Side-chain changes in a minibinder for a Vibrionaceae virulence factor

The target was a virulence factor from the Vibrionaceae, possibly one domain of a larger protein. Its site was mostly helical, with adjoining loops and strands. All structures and binding outcomes here were computed rather than measured.

Target sequence: MFELAQQECGALRSLRWEKHRHALPGDIRTFVFDDFIHPLDSVNLSRQCNLDDLHLTYHMSEGLLARLDVQWQTGDTLLHASMNRQFGITTEQVTASYDNVAYLFDSFTQGKMWRDNQESRVALKDWTPMLASKGFDAMVQDWLQVAAAGKLPTHIIERNLASHQLAEAICQQITQQVTKG

Starting binder sequence: GFDFDFDFSDFEDLDLEELTKDFIKSFLKVAESNEDLAEILADFLDDPGEDSPMDKLFKLMEKVFEKFEDDGDKQFDSKNDLKYYFWHLIFF

In silico complex, binder last:
Amino acid sequence: MFELAQQECGALRSLRWEKHRHALPGDIRTFVFDDFIHPLDSVNLSRQCNLDDLHLTYHMSEGLLARLDVQWQTGDTLLHASMNRQFGITTEQVTASYDNVAYLFDSFTQGKMWRDNQESRVALKDWTPMLASKGFDAMVQDWLQVAAAGKLPTHIIERNLASHQLAEAICQQITQQVTKG
Amino acid sequence: GFDFDFDFSDFEDLDLEELTKDFIKSFLKVAESNEDLAEILADFLDDPGEDSPMDKLFKLMEKVFEKFEDDGDKQFDSKNDLKYYFWHLIFF
């Protein structure tokens, strides 16, 4: 899954997902479970469910959470989720890097690829695992099969559960540090 | 319960126009061979809408969810579960 470009680019070395908002610091649990959980789950290729070997930094502004950065490593791959709710603009960016190849998707309208010291345009569909390998007909059939079955695939459920467990641990750690300090 | 409360406002900020059009095109192609989807196709075609491509996609997903929700063994908490799965198919 996180190895989509392996047949063309080799192993994924980092995945960074940044989701930012303007002038909206919030209480810790609302910040994390209503917003940060999305970039967090989106990079959680390793199903990280606890704070072991994970680096967490944050900024509090007048008692409210304003910025949260969480990163860890699985094998040789960096996974990073970032949210700054005092950023100056609402934006979302995804950076994926491989050996000497990188992709940037700014708000997912059009992507950029960097290779051989050159920049070129890429469409989201050419980067996407399902669409690049199997096309839209297969994607639609897969999606409809899940709809008819009435349940998500087990591995998707397990990933989402891990991400929520991680989010809970993050909330508890920040709360504990804020109340002790 | 298990809650996939995924905030889809981020999708509304994204210009996924071409991807959405391609998905809808493929859905219509699949629907030609599936009687259960004929009602959804008819309803979708009767609502020409001035909605964005993403709004049209979400309306289509809601109709699909409604079509299948009355089967007895559903484990979905909401229509957002299908939107969440679409997100995963796009990115993972």

The 92-residue binder had a long opening loop and four helices. Each variant was built on, and compared with, the best design so far, called the template. Changes were always to the binder, and the contact partners named belong to the target.

1. This variant had asparagine in place of Asp10, proline in place of Leu82, histidine in place of Phe86 and glutamate in place of Leu89. Asp10 had formed salt bridges with target Lys19 and Arg21, while the others, in helix 4, had covered target Met139, Trp143 and Ala147. Set against the template, it was predicted to be a much weaker binder. No reliable pose emerged. Proline may have distorted the helix, and glutamate put a charge against a nonpolar surface.

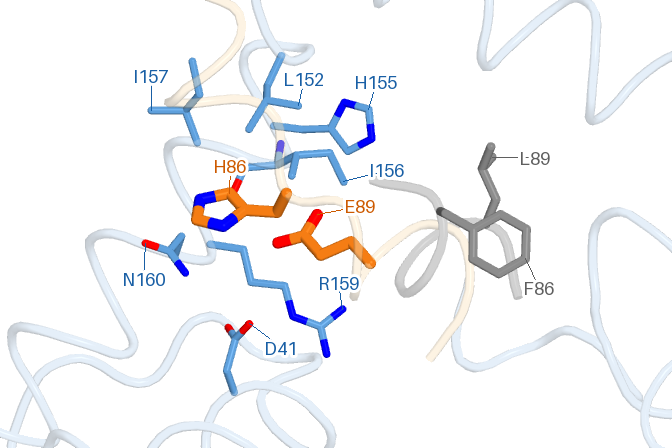
Glutamate in place of Leu89 and histidine in place of Phe86, laid onto the template's pose near target Asp41, Ile156 and Asn160, with old side chains gray, new ones orange and target residues blue. Here and below, any dashes link polar atoms that lie close in one sampled model; the text counts only contacts that most of the models share.

2. Histidine went in place of both Asp3 and Lys29, and tyrosine in place of His88. Asp3 had no regular partner, Lys29 had paired with target Asp137, and His88 had rested on target Ile156. Following these changes, the complex showed essentially unchanged predicted binding, and the template stood. His29 hydrogen-bonded to Asp137 and Tyr88 still met Ile156, so similar contacts apparently sufficed.

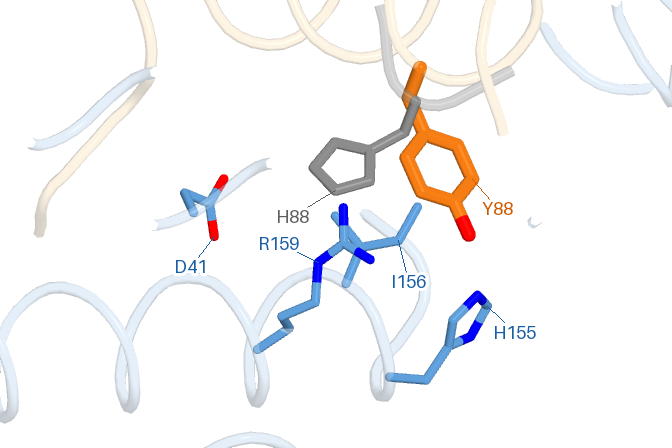
Tyrosine in place of His88, with target Asp41, His155, Ile156 and Arg159.

3. Asparagine stood in place of Phe4, leucine in place of Phe76 and tyrosine in place of Trp87. The old rings had touched, respectively, target Ile157 and Asn160, the stretch from Val146 to Leu152, and Trp17 and Ser42. Introducing these changes gave a decline in predicted binding. Asn4 only grazed the target, Leu76 kept just Gly150 and Lys151, and Tyr87 lost Trp17. The smaller side chains probably buried less surface.

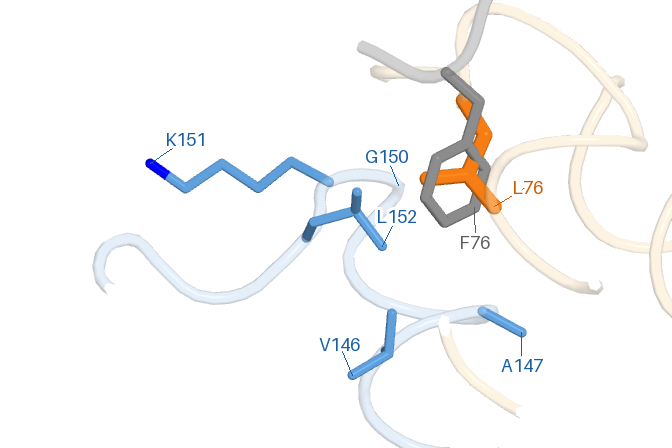
Leucine in place of Phe76, with target Val146, Ala147, Gly150 and Leu152.

4. Methionine in place of Phe4, tryptophan in place of Leu82 and valine in place of Leu89 were combined. Phe4 had lain on target Ile157 and Asn160, and both leucines on target Trp143. The set was evaluated for predicted binding, and the call was strongly unfavorable. The complex could not be modelled with confidence. All the replacements were hydrophobic, which suggested that shape also mattered.

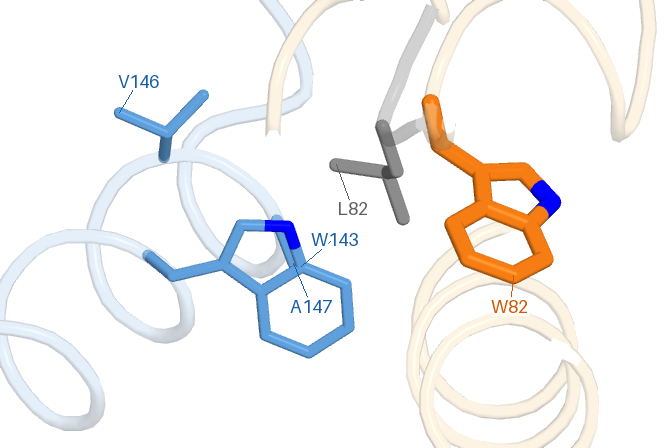
Tryptophan in place of Leu82, laid onto the template's pose near target Trp143, Val146 and Ala147.

5. This variant carried leucine in place of both Phe4 and Phe86, asparagine in place of Phe27 and phenylalanine in place of Leu89. Phe4 had met target Ile157 and Asn160, Phe27 target Val140 and Leu144, and the other two target Met139. Taken together, the changes appeared to disfavor predicted binding heavily, and no dependable pose was found. Polar asparagine was plausibly a poor partner for valine and leucine, though it was not tested alone.

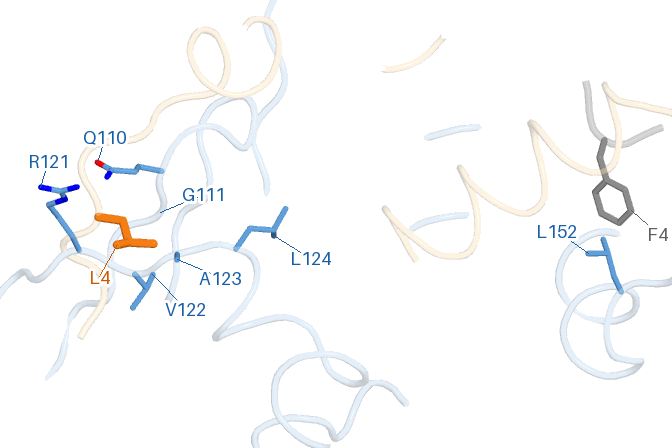
Leucine in place of Phe4, laid onto the template's pose near target Gln110, Arg121 and Leu124.

6. Tryptophan went in place of Phe23, tyrosine in place of Lys29, arginine in place of Phe76 and asparagine in place of Ile90. Phe23 had sat among target Phe136, Met139, Val140 and Trp143; the others had met target Asp137, the Gly150 loop and Met139, respectively. Against the template, this was a far weaker predicted binder, with no trustworthy pose. Added bulk at 23 or polarity at 76 and 90 could each have spoiled nonpolar packing.

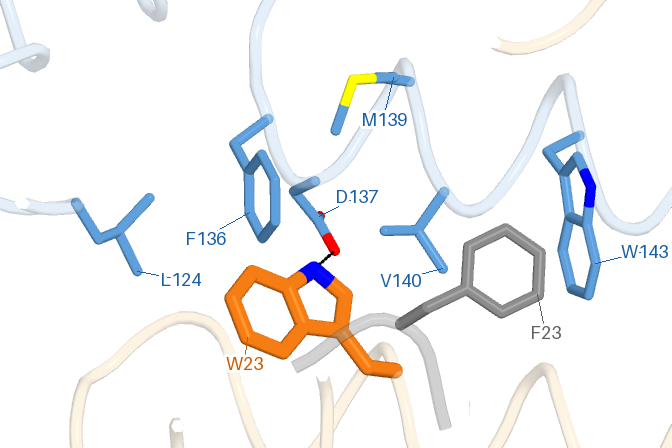
Tryptophan in place of Phe23, with target Phe136, Met139, Val140 and Trp143.

7. The changes were histidine in place of Asp15, methionine in place of Leu82, isoleucine in place of Leu89 and leucine in place of Phe91. Asp15 had touched target Thr109, the leucines target Trp143, and Phe91 target Trp17, Phe108 and Leu124. Afterward the complex showed badly impaired predicted binding. The first three positions kept their partners, but Leu91 reached only target Met1. Leaving that largely aromatic pocket was a likely cost, and binder Phe23 also lost Trp143.

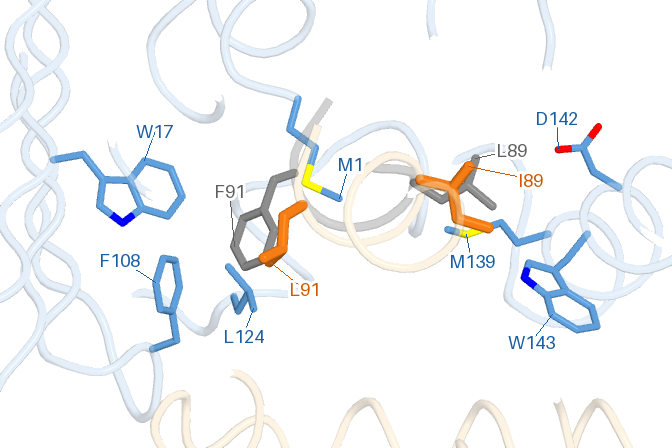
Leucine in place of Phe91 and isoleucine in place of Leu89, with target Met1, Trp17, Phe108 and Trp143.

8. Asparagine stood in place of Asp15, glycine in place of Ser26, tyrosine in place of Val64 and glutamine in place of Tyr85. Asp15 had met target Thr109, Ser26 target Asp137, and Val64 target Trp143 and Leu144. Tyr85 had hydrogen-bonded to target Asp142 amid nonpolar residues, including Val146 and Ile156. Introducing the set brought a steep decline in predicted binding and no credible pose. Glutamine probably could not replace the ring's broad packing, and glycine may have loosened helix 1.

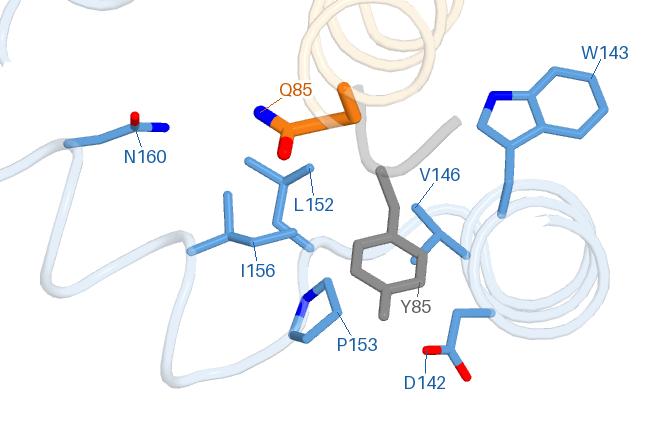
Glutamine in place of Tyr85, with target Asp142, Trp143, Val146 and Ile156.

9. This variant had phenylalanine in place of Leu14, tyrosine in place of Phe68, threonine in place of Lys74 and histidine in place of Phe92. The old residues had touched, in order, target Ser107 and Phe108; Ala147 and Ala148; Ala148 and Gly150; and Ser42, Leu45 and Arg159. The predicted effect was judged favorable, and all four changes entered the template. His92 hydrogen-bonded to Arg159 and the Ser42 backbone, while Phe14 reached target Glu92. Tyr68 kept its partners, and Thr74 made little contact. Histidine plausibly suited its partly polar surroundings, although no change was isolated.

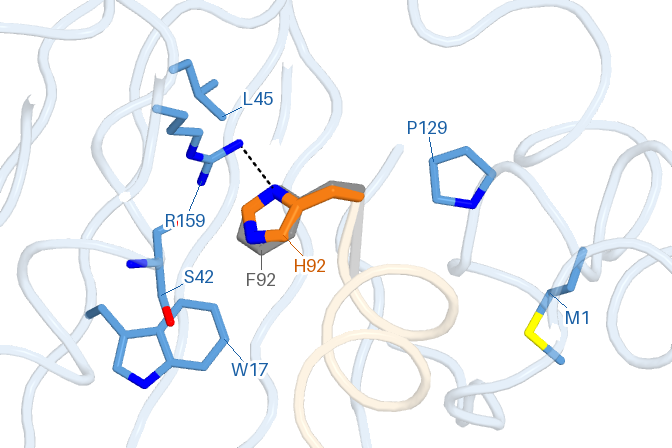
Histidine in place of Phe92, with target Ser42, Leu45 and Arg159.

10. Alanine went in place of Val64, leucine in place of Tyr85 and isoleucine in place of His92. Val64 had contacted target Trp143 and Leu144, Tyr85 had bonded to target Asp142, and His92 to target Ser42 and Arg159. Together these appeared strongly to disfavor predicted binding, leaving the pose uncertain. Neither leucine nor isoleucine could supply side-chain hydrogen bonds, a possible reason.

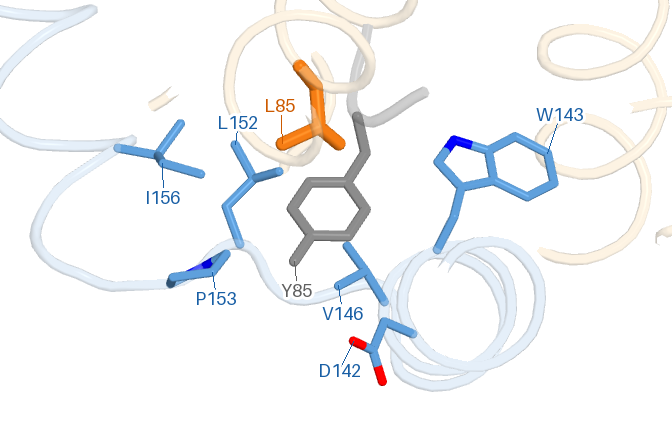
Leucine in place of Tyr85, with target Asp142, Trp143, Val146 and Ile156.

11. Threonine in place of Asp5, valine in place of Leu37, isoleucine in place of Val64 and tyrosine in place of Phe91 came together. Asp5 had brushed target His38, the next two had met target Leu144, and Phe91 target Trp17 and Leu124. The variant was predicted to bind much more weakly than the template. Val37 and Ile64 kept their partners, Tyr91 exchanged Leu124 for target Phe108, and binder Phe23 lost target Trp143. These conservative changes may have shifted the packing, but the contacts did not fully explain so large a loss.

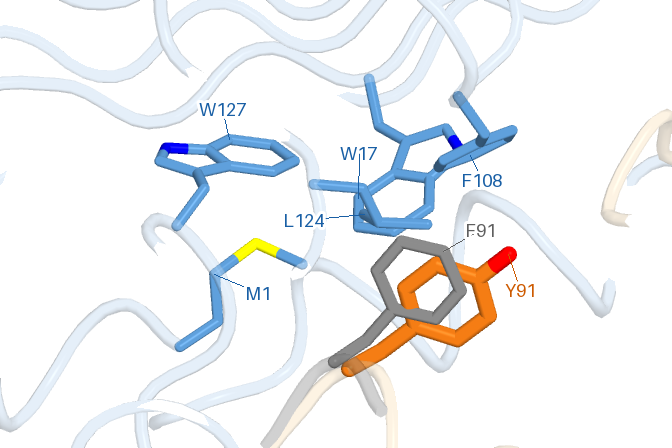
Tyrosine in place of Phe91, with target Trp17, Phe108 and Leu124.

12. Isoleucine stood in place of Phe2, asparagine in place of Tyr84 and histidine in place of Phe91. Phe2 had touched target Asn160, Tyr84 had hydrogen-bonded to target Asp41 and Asn160, and Phe91 had lain against target Trp17 and Leu124. The complex then showed severely impaired predicted binding, without a reliable pose. Asparagine was probably too short to bridge like tyrosine, and histidine perhaps too polar for its pocket.

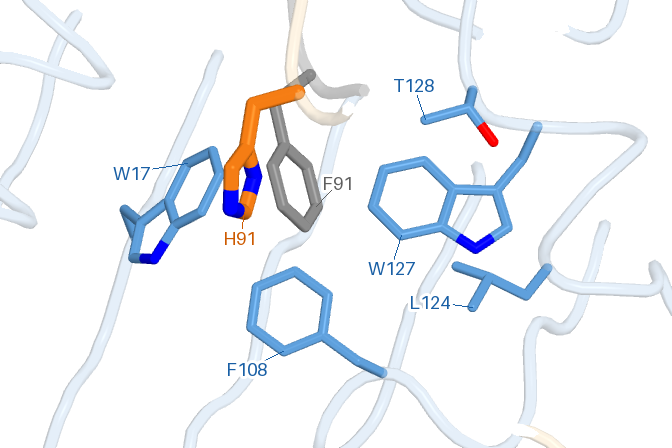
Histidine in place of Phe91, with target Trp17, Phe108 and Leu124.

13. The changes were leucine in place of Phe14, tryptophan in place of Phe23 and valine in place of Leu82. Phe14 had met target Glu92 and Phe108, and the other two had shared target Trp143. Introducing them produced a large decline in predicted binding. Val82 kept its contacts, but Leu14 only skimmed target Thr109, and Trp23 lost target Val140 and Trp143. As in variant 6, the larger ring may not have fitted.

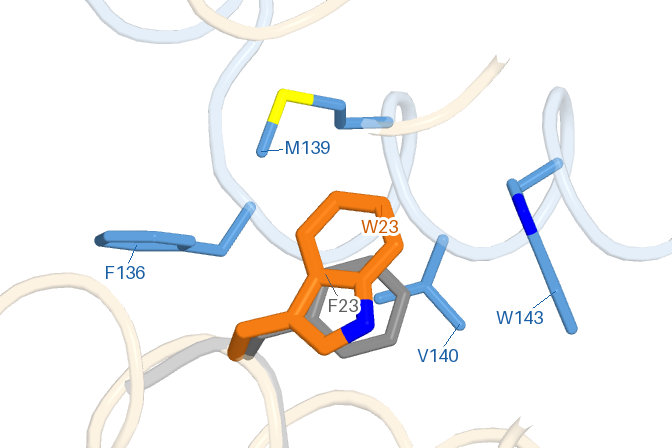
Tryptophan in place of Phe23, with target Phe136, Met139, Val140 and Trp143.

14. Asparagine went in place of Asp7, glycine in place of Asp13 and glutamate in place of Asp81. Asp7 had no lasting contact, Asp13 had grazed target Phe108 and Thr109, and Asp81 target Leu152. On evaluation, the predicted effect was favorable, and all three changes were carried forward. Asn7 and Gly13 made backbone hydrogen bonds to target His38 and Ser107, respectively, while Glu81 remained peripheral. Less negative charge and more flexibility may have let the opening loop settle closer.

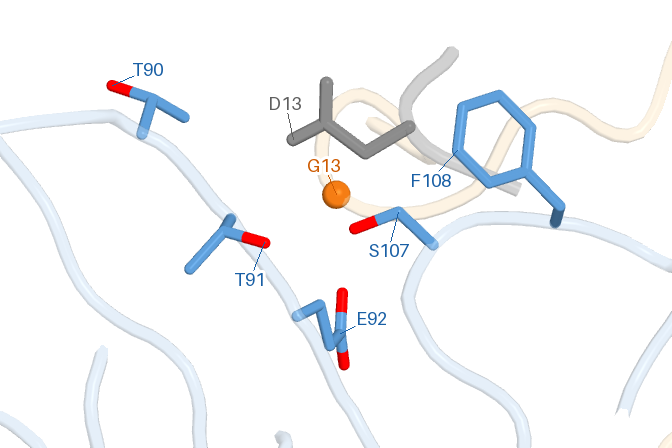
Glycine in place of Asp13, with target Glu92, Ser107 and Phe108.

15. This variant had leucine in place of Phe14, valine in place of Phe76 and tyrosine in place of Phe86. These rings had rested, in order, on target Glu92 and Ser107, on Val146 and the Gly150 loop, and on Met139. Jointly, the changes appeared to disfavor predicted binding. Leu14 gained a backbone hydrogen bond with target Phe108 and Tyr86 kept Met139, but Val76 had no persistent contact. Valine was probably too small to span the ring's patch.

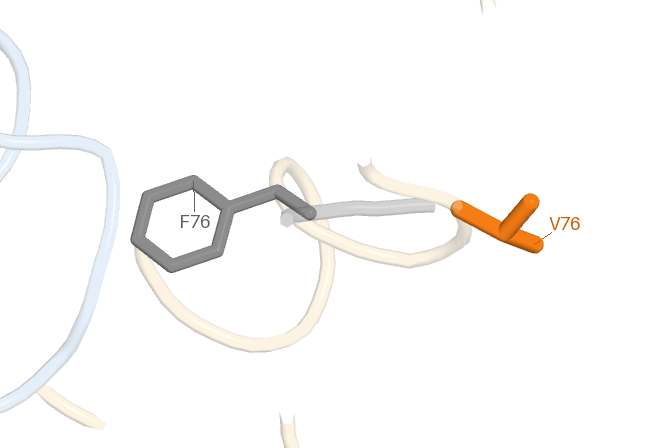
Valine in place of Phe76, with the old binder laid onto the new pose and no target residue close enough to draw.

16. Tyrosine stood in place of Phe8, isoleucine in place of Leu16, and leucine in place of both Phe76 and Ile90. The first two had made little or no contact, Phe76 had covered target Val146 and the Gly150 loop, and Ile90 had met target Leu124 and Thr128. Relative to the template, this was a much weaker predicted binder. Leu76 lost Val146, Leu90 traded its partners for target Met139, and binder Phe23 lost target Trp143. Disturbed central packing was a plausible cause.

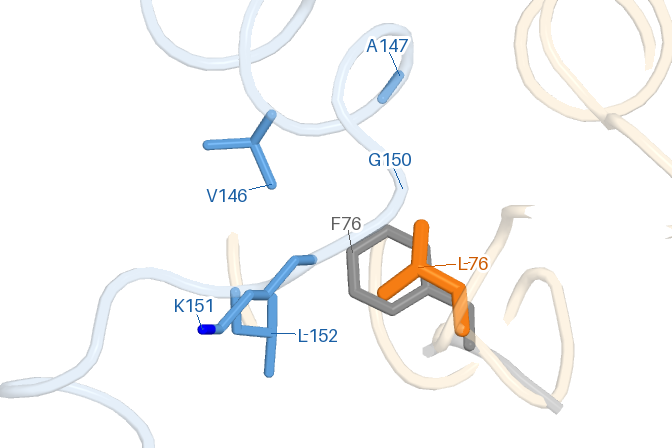
Leucine in place of Phe76, with target Val146, Gly150, Lys151 and Leu152.

17. Lysine went in place of Leu82, isoleucine in place of Tyr84 and glycine in place of Phe91. The old residues had engaged, respectively, target Trp143 and Ala147, Asp41 and Asn160, and Trp17 and Leu124. Following these changes, predicted binding was greatly impaired and no pose was convincing. A charge on a nonpolar surface, a missing hydroxyl and an emptied pocket could all have contributed.

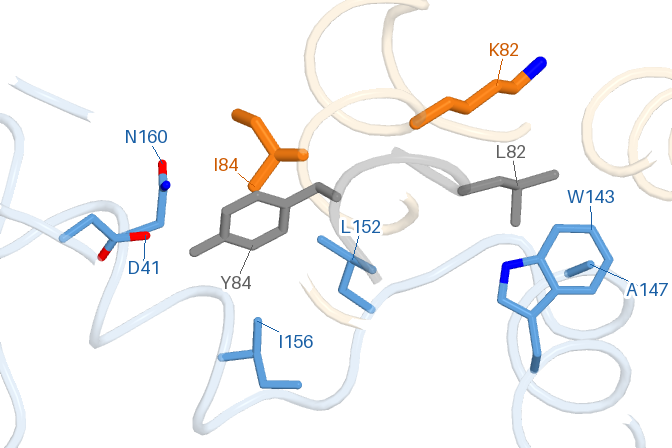
Isoleucine in place of Tyr84 and lysine in place of Leu82, laid onto the template's pose near target Asp41, Trp143 and Asn160.

18. Leucine stood in place of Phe6, asparagine in place of Phe14, tryptophan in place of Leu19 and valine in place of Thr74. Phe6 and Thr74 had been marginal, Phe14 had met target Glu92 and Ser107, and Leu19 target Leu124, Leu131 and Phe136. Introducing the set gave a sharp decline in predicted binding. Trp19 spread further and hydrogen-bonded to target Thr128, yet Asn14 had no consistent partner and binder Phe86 lost target Met139. The bulky ring may have gained its contacts at its neighbors' expense.

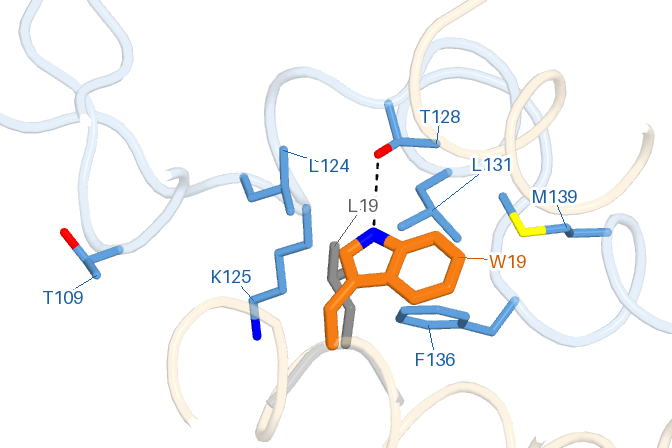
Tryptophan in place of Leu19, with target Leu124, Thr128, Leu131 and Phe136.

The best design was variant 14, which retained the changes of variant 9. It had a confidently modelled interface and was predicted to bind far better than the starting design.

Its sequence: GFDFDFNFSDFEGFDLEELTKDFIKSFLKVAESNEDLAEILADFLDDPGEDSPMDKLFKLMEKVFEKYEDDGDTQFDSKNELKYYFWHLIFH

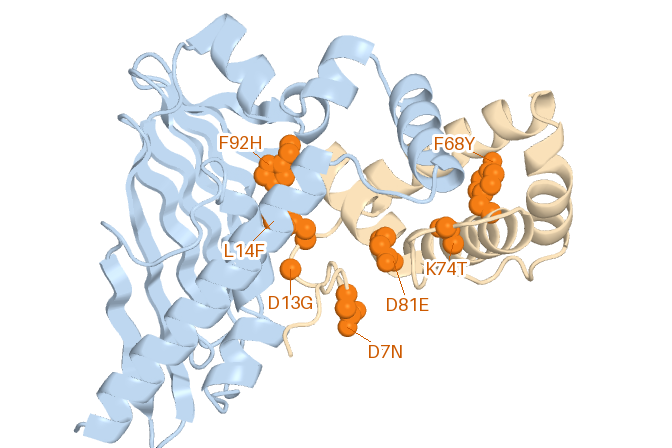
The whole final complex, with the target pale blue, the binder pale orange and side chains that differ from the start as orange spheres.

Because changes came in groups, the lessons for single positions were inferences. The predictions favored a closely fitted hydrophobic center, with binder Phe23, Leu82 and Leu89 against target Trp143, and Leu19 and Phe27 extending the patch. Around it they favored phenylalanine at 76 beside target Val146, phenylalanine at 91 beside target Trp17, and tyrosines at 84 and 85, which combined packing with hydrogen bonds to target Asp41, Asn160 and Asp142.

At the edges, the predictions favored designs with a hydrogen-bonding histidine at 92, phenylalanine at 14, and asparagine at 7 and glycine at 13 in a loop that bonded through its backbone. They disfavored polar or charged residues in the center, tryptophan at 19 or 23, and smaller substitutes for the contacting rings at 76, 84, 85 and 91. Even conservative central changes accompanied predicted losses, and every variant modelled with position 23 parted from target Trp143 fared much worse.